# Shaping a nanobody against a bacterial endonuclease

The target is a bacterial endonuclease, or possibly one domain of it. Its binding site spans strands and helices, including a leucine-rich helix near the C terminus.

Target sequence: MYTVYIIQSEKNARYYIGYTHELENRLKYHNSGATRSTRPYRPWKIVYTEMFRTKKEAWLREHKIKSYKGGEAFKKLLLGGVA

Starting nanobody: EVQLVESGGGLVQPGGSLRLSCAASGRTSSIRVMAWYRQAPGKGRELVAGILGGDITYYADSVKGRFTISRDNAKNTLYLQMNSLRPEDTAVYYCAARTPVLDPSGRGKPKVSDYWGQGTLVTVSS

Predicted complex (target, then binder):
Amino acid sequence: MYTVYIIQSEKNARYYIGYTHELENRLKYHNSGATRSTRPYRPWKIVYTEMFRTKKEAWLREHKIKSYKGGEAFKKLLLGGVA
Amino acid sequence: EVQLVESGGGLVQPGGSLRLSCAASGRTSSIRVMAWYRQAPGKGRELVAGILGGDITYYADSVKGRFTISRDNAKNTLYLQMNSLRPEDTAVYYCAARTPVLDPSGRGKPKVSDYWGQGTLVTVSS
Repeated sequence: MYTVYIIQSEKNARYYIGYTHELENRLKYHNSGATRSTRPYRPWKIVYTEMFRTKKEAWLREHKIKSYKGGEAFKKLLLGGVA
Repeated sequence: EVQLVESGGGLVQPGGSLRLSCAASGRTSSIRVMAWYRQAPGKGRELVAGILGGDITYYADSVKGRFTISRDNAKNTLYLQMNSLRPEDTAVYYCAARTPVLDPSGRGKPKVSDYWGQGTLVTVSS
């Protein structure tokens, strides 16, 4: 199982999008400062998760979400289409 | 667990204004996003406006320039200022909050806990 995740910086509200098979460990690495791209904006909190059975599905979904470039589709994703 | 209570609805003439409030209580620190939805009679709920972390906002095209979403984190209260109201804005307005939840086992679908208020009626009529 692979998790596509979105985390948001508590420092400057920036978003980071990734995927992983071990989300708790991956979040710890972001908040520990081990990842250069996320280190300056720690701490990070999860704001979205989505699970997939295969790495390919997660990869495709991550790239789709990144293609929103933080626009209206991205905001709608995070707000949820609550039925 | 989170509870949401809306207030501020009422009867108003076209062109008028109302301010809706949504008081949040319970485990409010787990809330990541808040939004206003509305449901007109015989229709589905539609997203009206939302507020994300860092006070990033979203508005539906039908309300842009007329409605303003805001929140007071000290009071755990979400607001919707509605100006230049039109008869088509008539609906029950709902406050919603989302709390993304980790599934550490990796099983099943992504989990998001959605919380809803009971709604407040806004009627725009001459």

Numbering runs sequentially along each chain rather than by an antibody scheme, and every substitution is in the binder. All structures and binding effects here are computed estimates that still need experimental confirmation.

1. The first candidate is A35V+G50W, in CDR1 and CDR2, where both original residues just graze target L79. Per the model, binding drops sharply relative to the starting design, which remains the running best. No reliable pose emerges. Crowding near L79 is plausible, though neither substitution can be blamed alone.

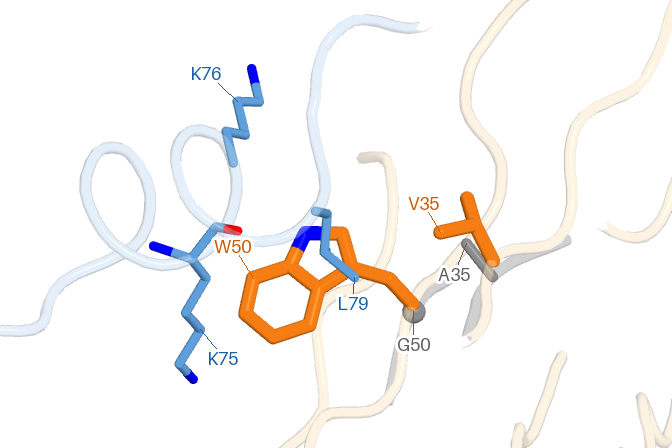
A35V+G50W overlaid on the earlier pose, with old side chains gray, new ones orange and target K75, K76 and L79 blue. Throughout, dashed lines are the polar contacts of just the one model drawn; a bond that most other predictions lack is treated as absent in the text.

2. R98E reverses the charge of a CDR3 arginine resting against target L79 and G80. The binder is now predicted to bind far less readily. It finds no convincing pose, perhaps because a carboxylate is unwelcome near the backbone carbonyls at the end of the target helix.

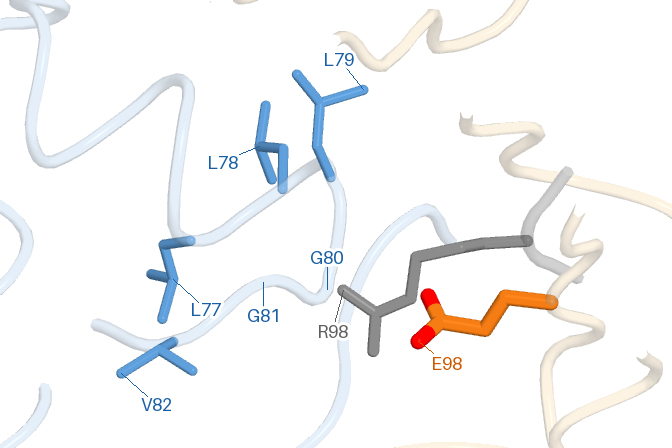
R98E beside target residues L77 through V82.

3. R98F puts an aromatic ring in the same spot, against target L79 and G80. The short version: likely no change, so arginine stays. Phenylalanine keeps both contacts, while binder R32 loses its hydrogen bond to the backbone of target I46. Positive charge seems dispensable here if the packing survives.

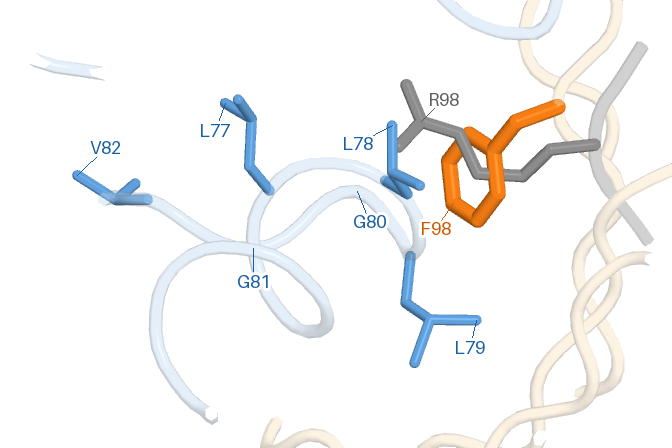
R98F beside target residues L77 through V82.

4. V33L+P104D alters a CDR1 valine touching target L79 and a CDR3 proline skimming target E24. Against the running best, predicted binding is a tie, and the pair is dropped. L33 contacts target L78, D104 forms a salt bridge with target K45, and CDR2's backbone hydrogen bonds rearrange. Gains and losses may cancel.

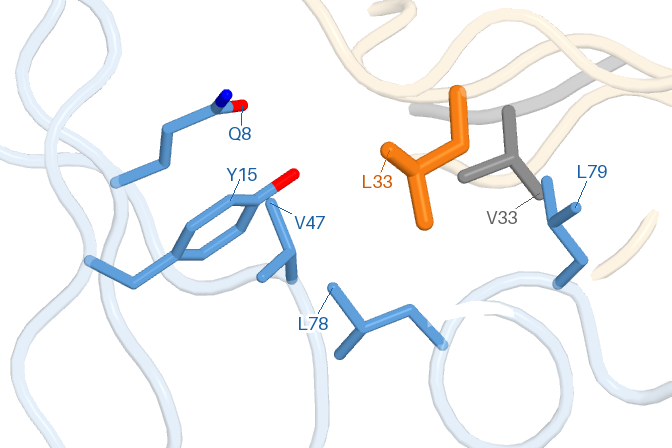
V33L among target V47, L78 and L79.

5. G50Q adds a polar side chain to the CDR2 glycine that grazes target L79. Modelled binding falls far below the running best. No dependable pose remains. Both larger residues tried here accompany that result, suggesting there is little room at position 50.

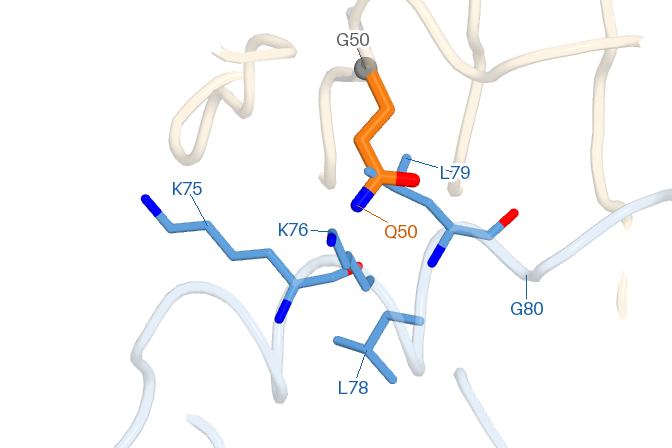
G50Q overlaid on the earlier pose, near target K75, K76 and L79.

6. Y58N replaces a CDR2 tyrosine lying across target E72, K75, K76 and L79. This candidate is expected to bind much less readily. Its placement is uncertain, probably because asparagine is too small and polar to cover the helix face as the ring does.

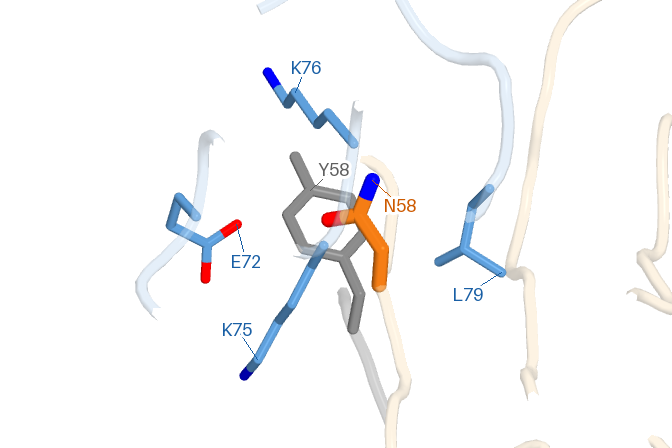
Y58N with target E72, K75, K76 and L79.

7. D114M swaps a CDR3 aspartate touching target V82 for methionine. In short, binding is predicted to improve, and this becomes the running best. M114 only brushes target L79 and G80, so contacts do not explain the gain. Removing a charge beside nonpolar residues may help.

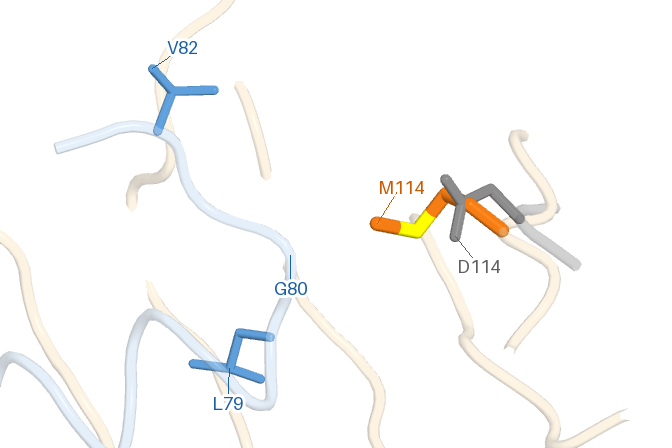
D114M near target L79, G80 and V82.

8. V112D introduces an acid where a CDR3 valine leans on target Y48. Versus the running best, the computed advantage goes to the variant, which is carried forward. D112 makes only glancing contact with target Y48 and T49. Binder R98 moves its hydrogen bond from the backbone of target L77 to that of V47, and binder L102 reaches target E24, so the benefit may be indirect.

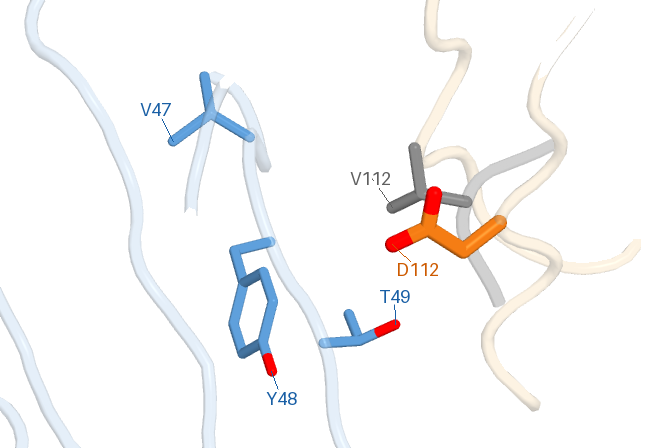
V112D beside target V47, Y48 and T49.

9. S113K changes a CDR3 serine with no lasting target contact. Per the model, binding moves neither up nor down, and serine stays. The lysine also finds no partner, which may explain the tie, although binder R98 switches its hydrogen bond back to target L77.

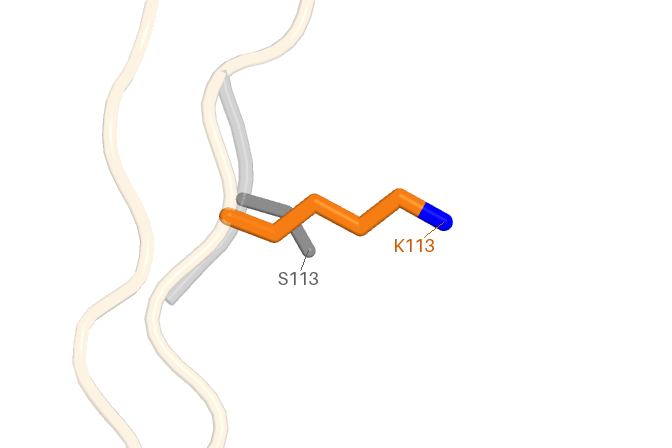
S113K, with no target residue close enough to draw.

10. G54N+D112I replaces a CDR2 glycine skimming target Q8 and A13, along with the aspartate brushing target Y48 and T49. The binder is now predicted to engage far less readily. With no trustworthy pose, the cause is unclear: losing glycine's flexibility, losing the aspartate, or both could be responsible.

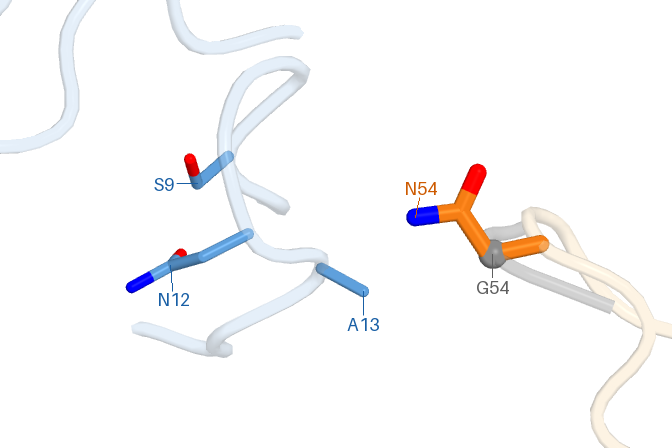
G54N near target S9, N12 and A13.

11. L52W enlarges a CDR2 leucine nestled against target K75, L78 and L79. The short version: predicted binding is much worse. The complex has no settled arrangement, suggesting that tryptophan overfills a space suited to leucine.

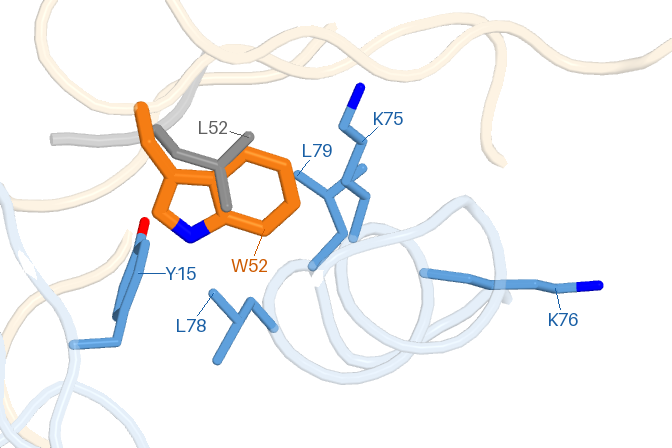
L52W among target Y15, K75, L78 and L79.

12. P100I replaces a CDR3 proline sitting on target I46, V47 and Y48. The modelled advantage goes to the variant, the new running best. I100 covers I46 and V47, binder K109 gains contact with target M51, and binder R98 trades its hydrogen bond to target V47 for one to L77. A branched hydrophobic side chain may suit this strand, or removing proline may let the loop resettle.

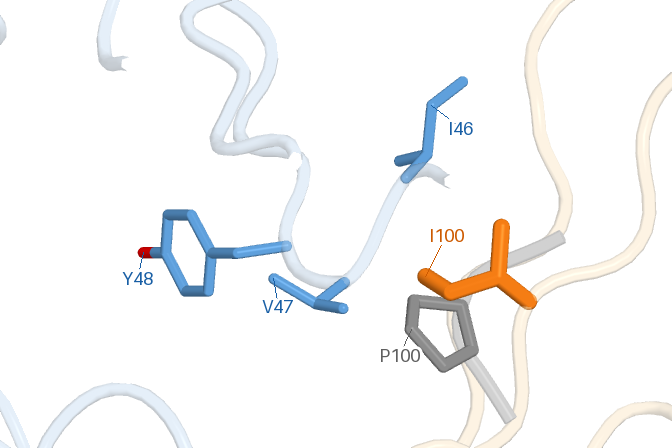
P100I against target I46, V47 and Y48.

13. D112K reverses the charge of an aspartate that by now hydrogen bonds to both the backbone and side chain of target T49. Computed binding moves downward, so aspartate stays. Lysine keeps only the backbone bond, and binder Y37 and R98 lose bonds to the backbone of target L79 and L77, respectively. Aspartate's fuller pairing with T49 may help position the loop.

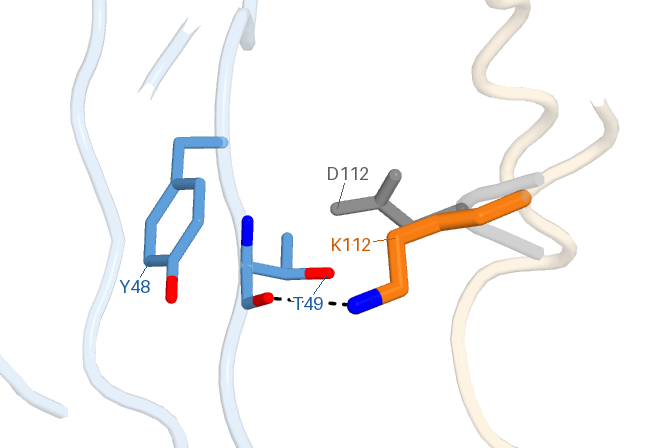
D112K beside target Y48 and T49.

14. R98L+M114S changes two CDR3 residues. The arginine touches target Y48 and hydrogen bonds to the backbone of L77 and L78, while the methionine rests on target G80. This candidate is predicted to bind far less readily. L98 shifts to target G81 and V82, S114 just grazes G81, and binder R32 and Y37 change hydrogen bond partners. Shorter side chains may unseat the target's tail, but their effects cannot be separated.

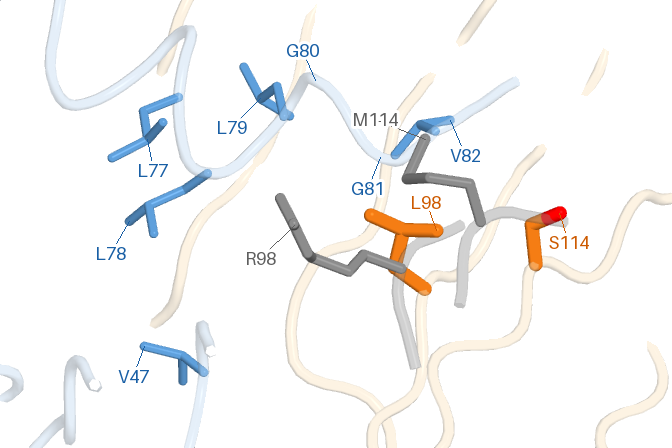
R98L+M114S with target V47 and L77 through V82.

15. G54F+D112V replaces the glycine skimming target Q8 and A13 and the aspartate bonded to target T49. In brief, expected binding is much worse. F54 reaches target N12, but V112 loses the T49 hydrogen bonds, and binder Y37 and L47 lose interactions with target L79. The new contact apparently cannot compensate, and either substitution could be at fault.

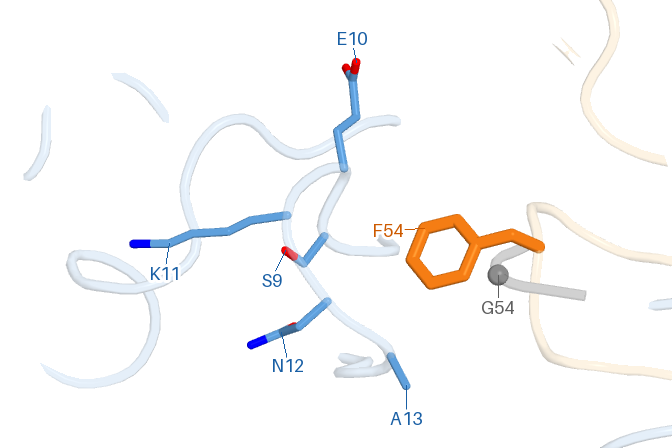
G54F beside target residues S9 through A13.

16. S113K returns, now alongside I100, with the serine still lacking a steady target partner. Against the running best, the prediction is a tie, and lysine is not kept. It makes no lasting contact either, so this side chain probably faces solvent.

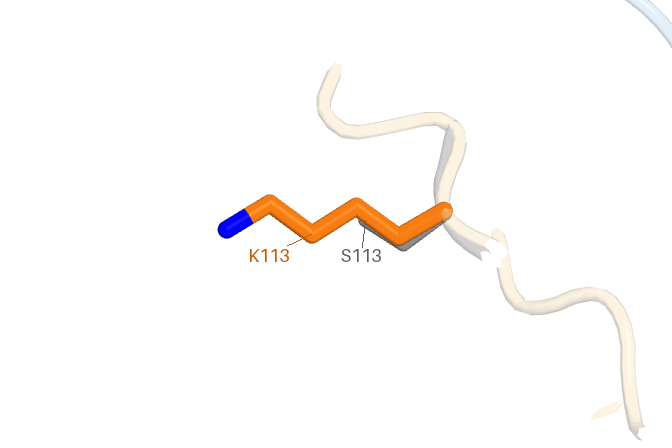
S113K, again with no target residue near enough to show.

17. I56D+K109Q changes a CDR2 isoleucine touching target Y15 and a CDR3 lysine touching target M51. Per the model, binding moves upward, and both substitutions are kept. D56 forms a salt bridge with target K75, while Q109 retains M51 and adds a hydrogen bond to target T3. Together, these polar pairings may outweigh the packing that binder L102 and P110 lose on target I46 and T49.

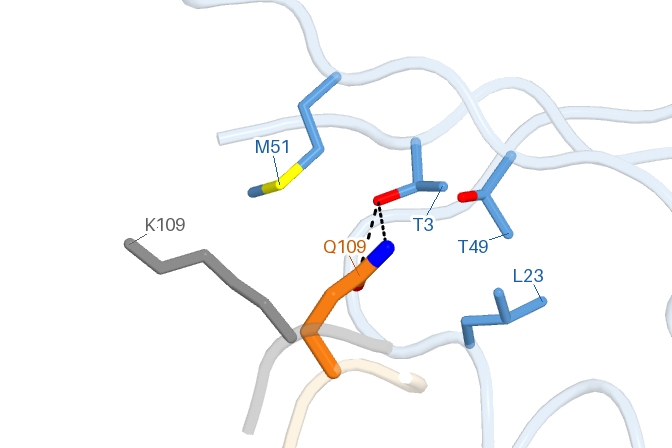
K109Q among target T3, L23, T49 and M51.

The overall best carries I56D+P100I+K109Q+V112D+D114M. It is predicted to bind far better than the starting design, with a confidently modelled interface.

Final sequence: EVQLVESGGGLVQPGGSLRLSCAASGRTSSIRVMAWYRQAPGKGRELVAGILGGDDTYYADSVKGRFTISRDNAKNTLYLQMNSLRPEDTAVYYCAARTIVLDPSGRGQPKDSMYWGQGTLVTVSS

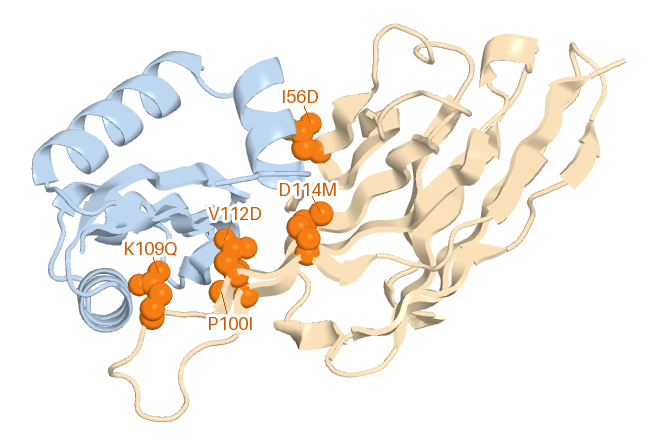
The final complex, with the target pale blue, the binder pale orange and side chains that differ from the start as orange spheres.

What does this target want from a binder? Around target K75 to L79, the predictions favor a snug, largely hydrophobic surface: binder L52 and aromatic Y58, supported by V33 and L47, with glycine at 50. At the helix end they favor a large residue at binder position 98, where arginine hydrogen bonds to the target backbone and phenylalanine ties with it in the starting design. Nearby, they prefer methionine to aspartate at 114.

Along the target strand from I46 to M51, the predictions favor isoleucine at binder position 100 and aspartate at 112, paired with target T49. Binder D56 and Q109, tested only together, add polar partners for target K75 and T3.

The predictions argue against extra bulk at binder positions 50 and 52, a small polar residue at 58, an acid at 98 and lysine at 112. They also disfavor shortening 98 and 114 together, or replacing G54 and D112 together.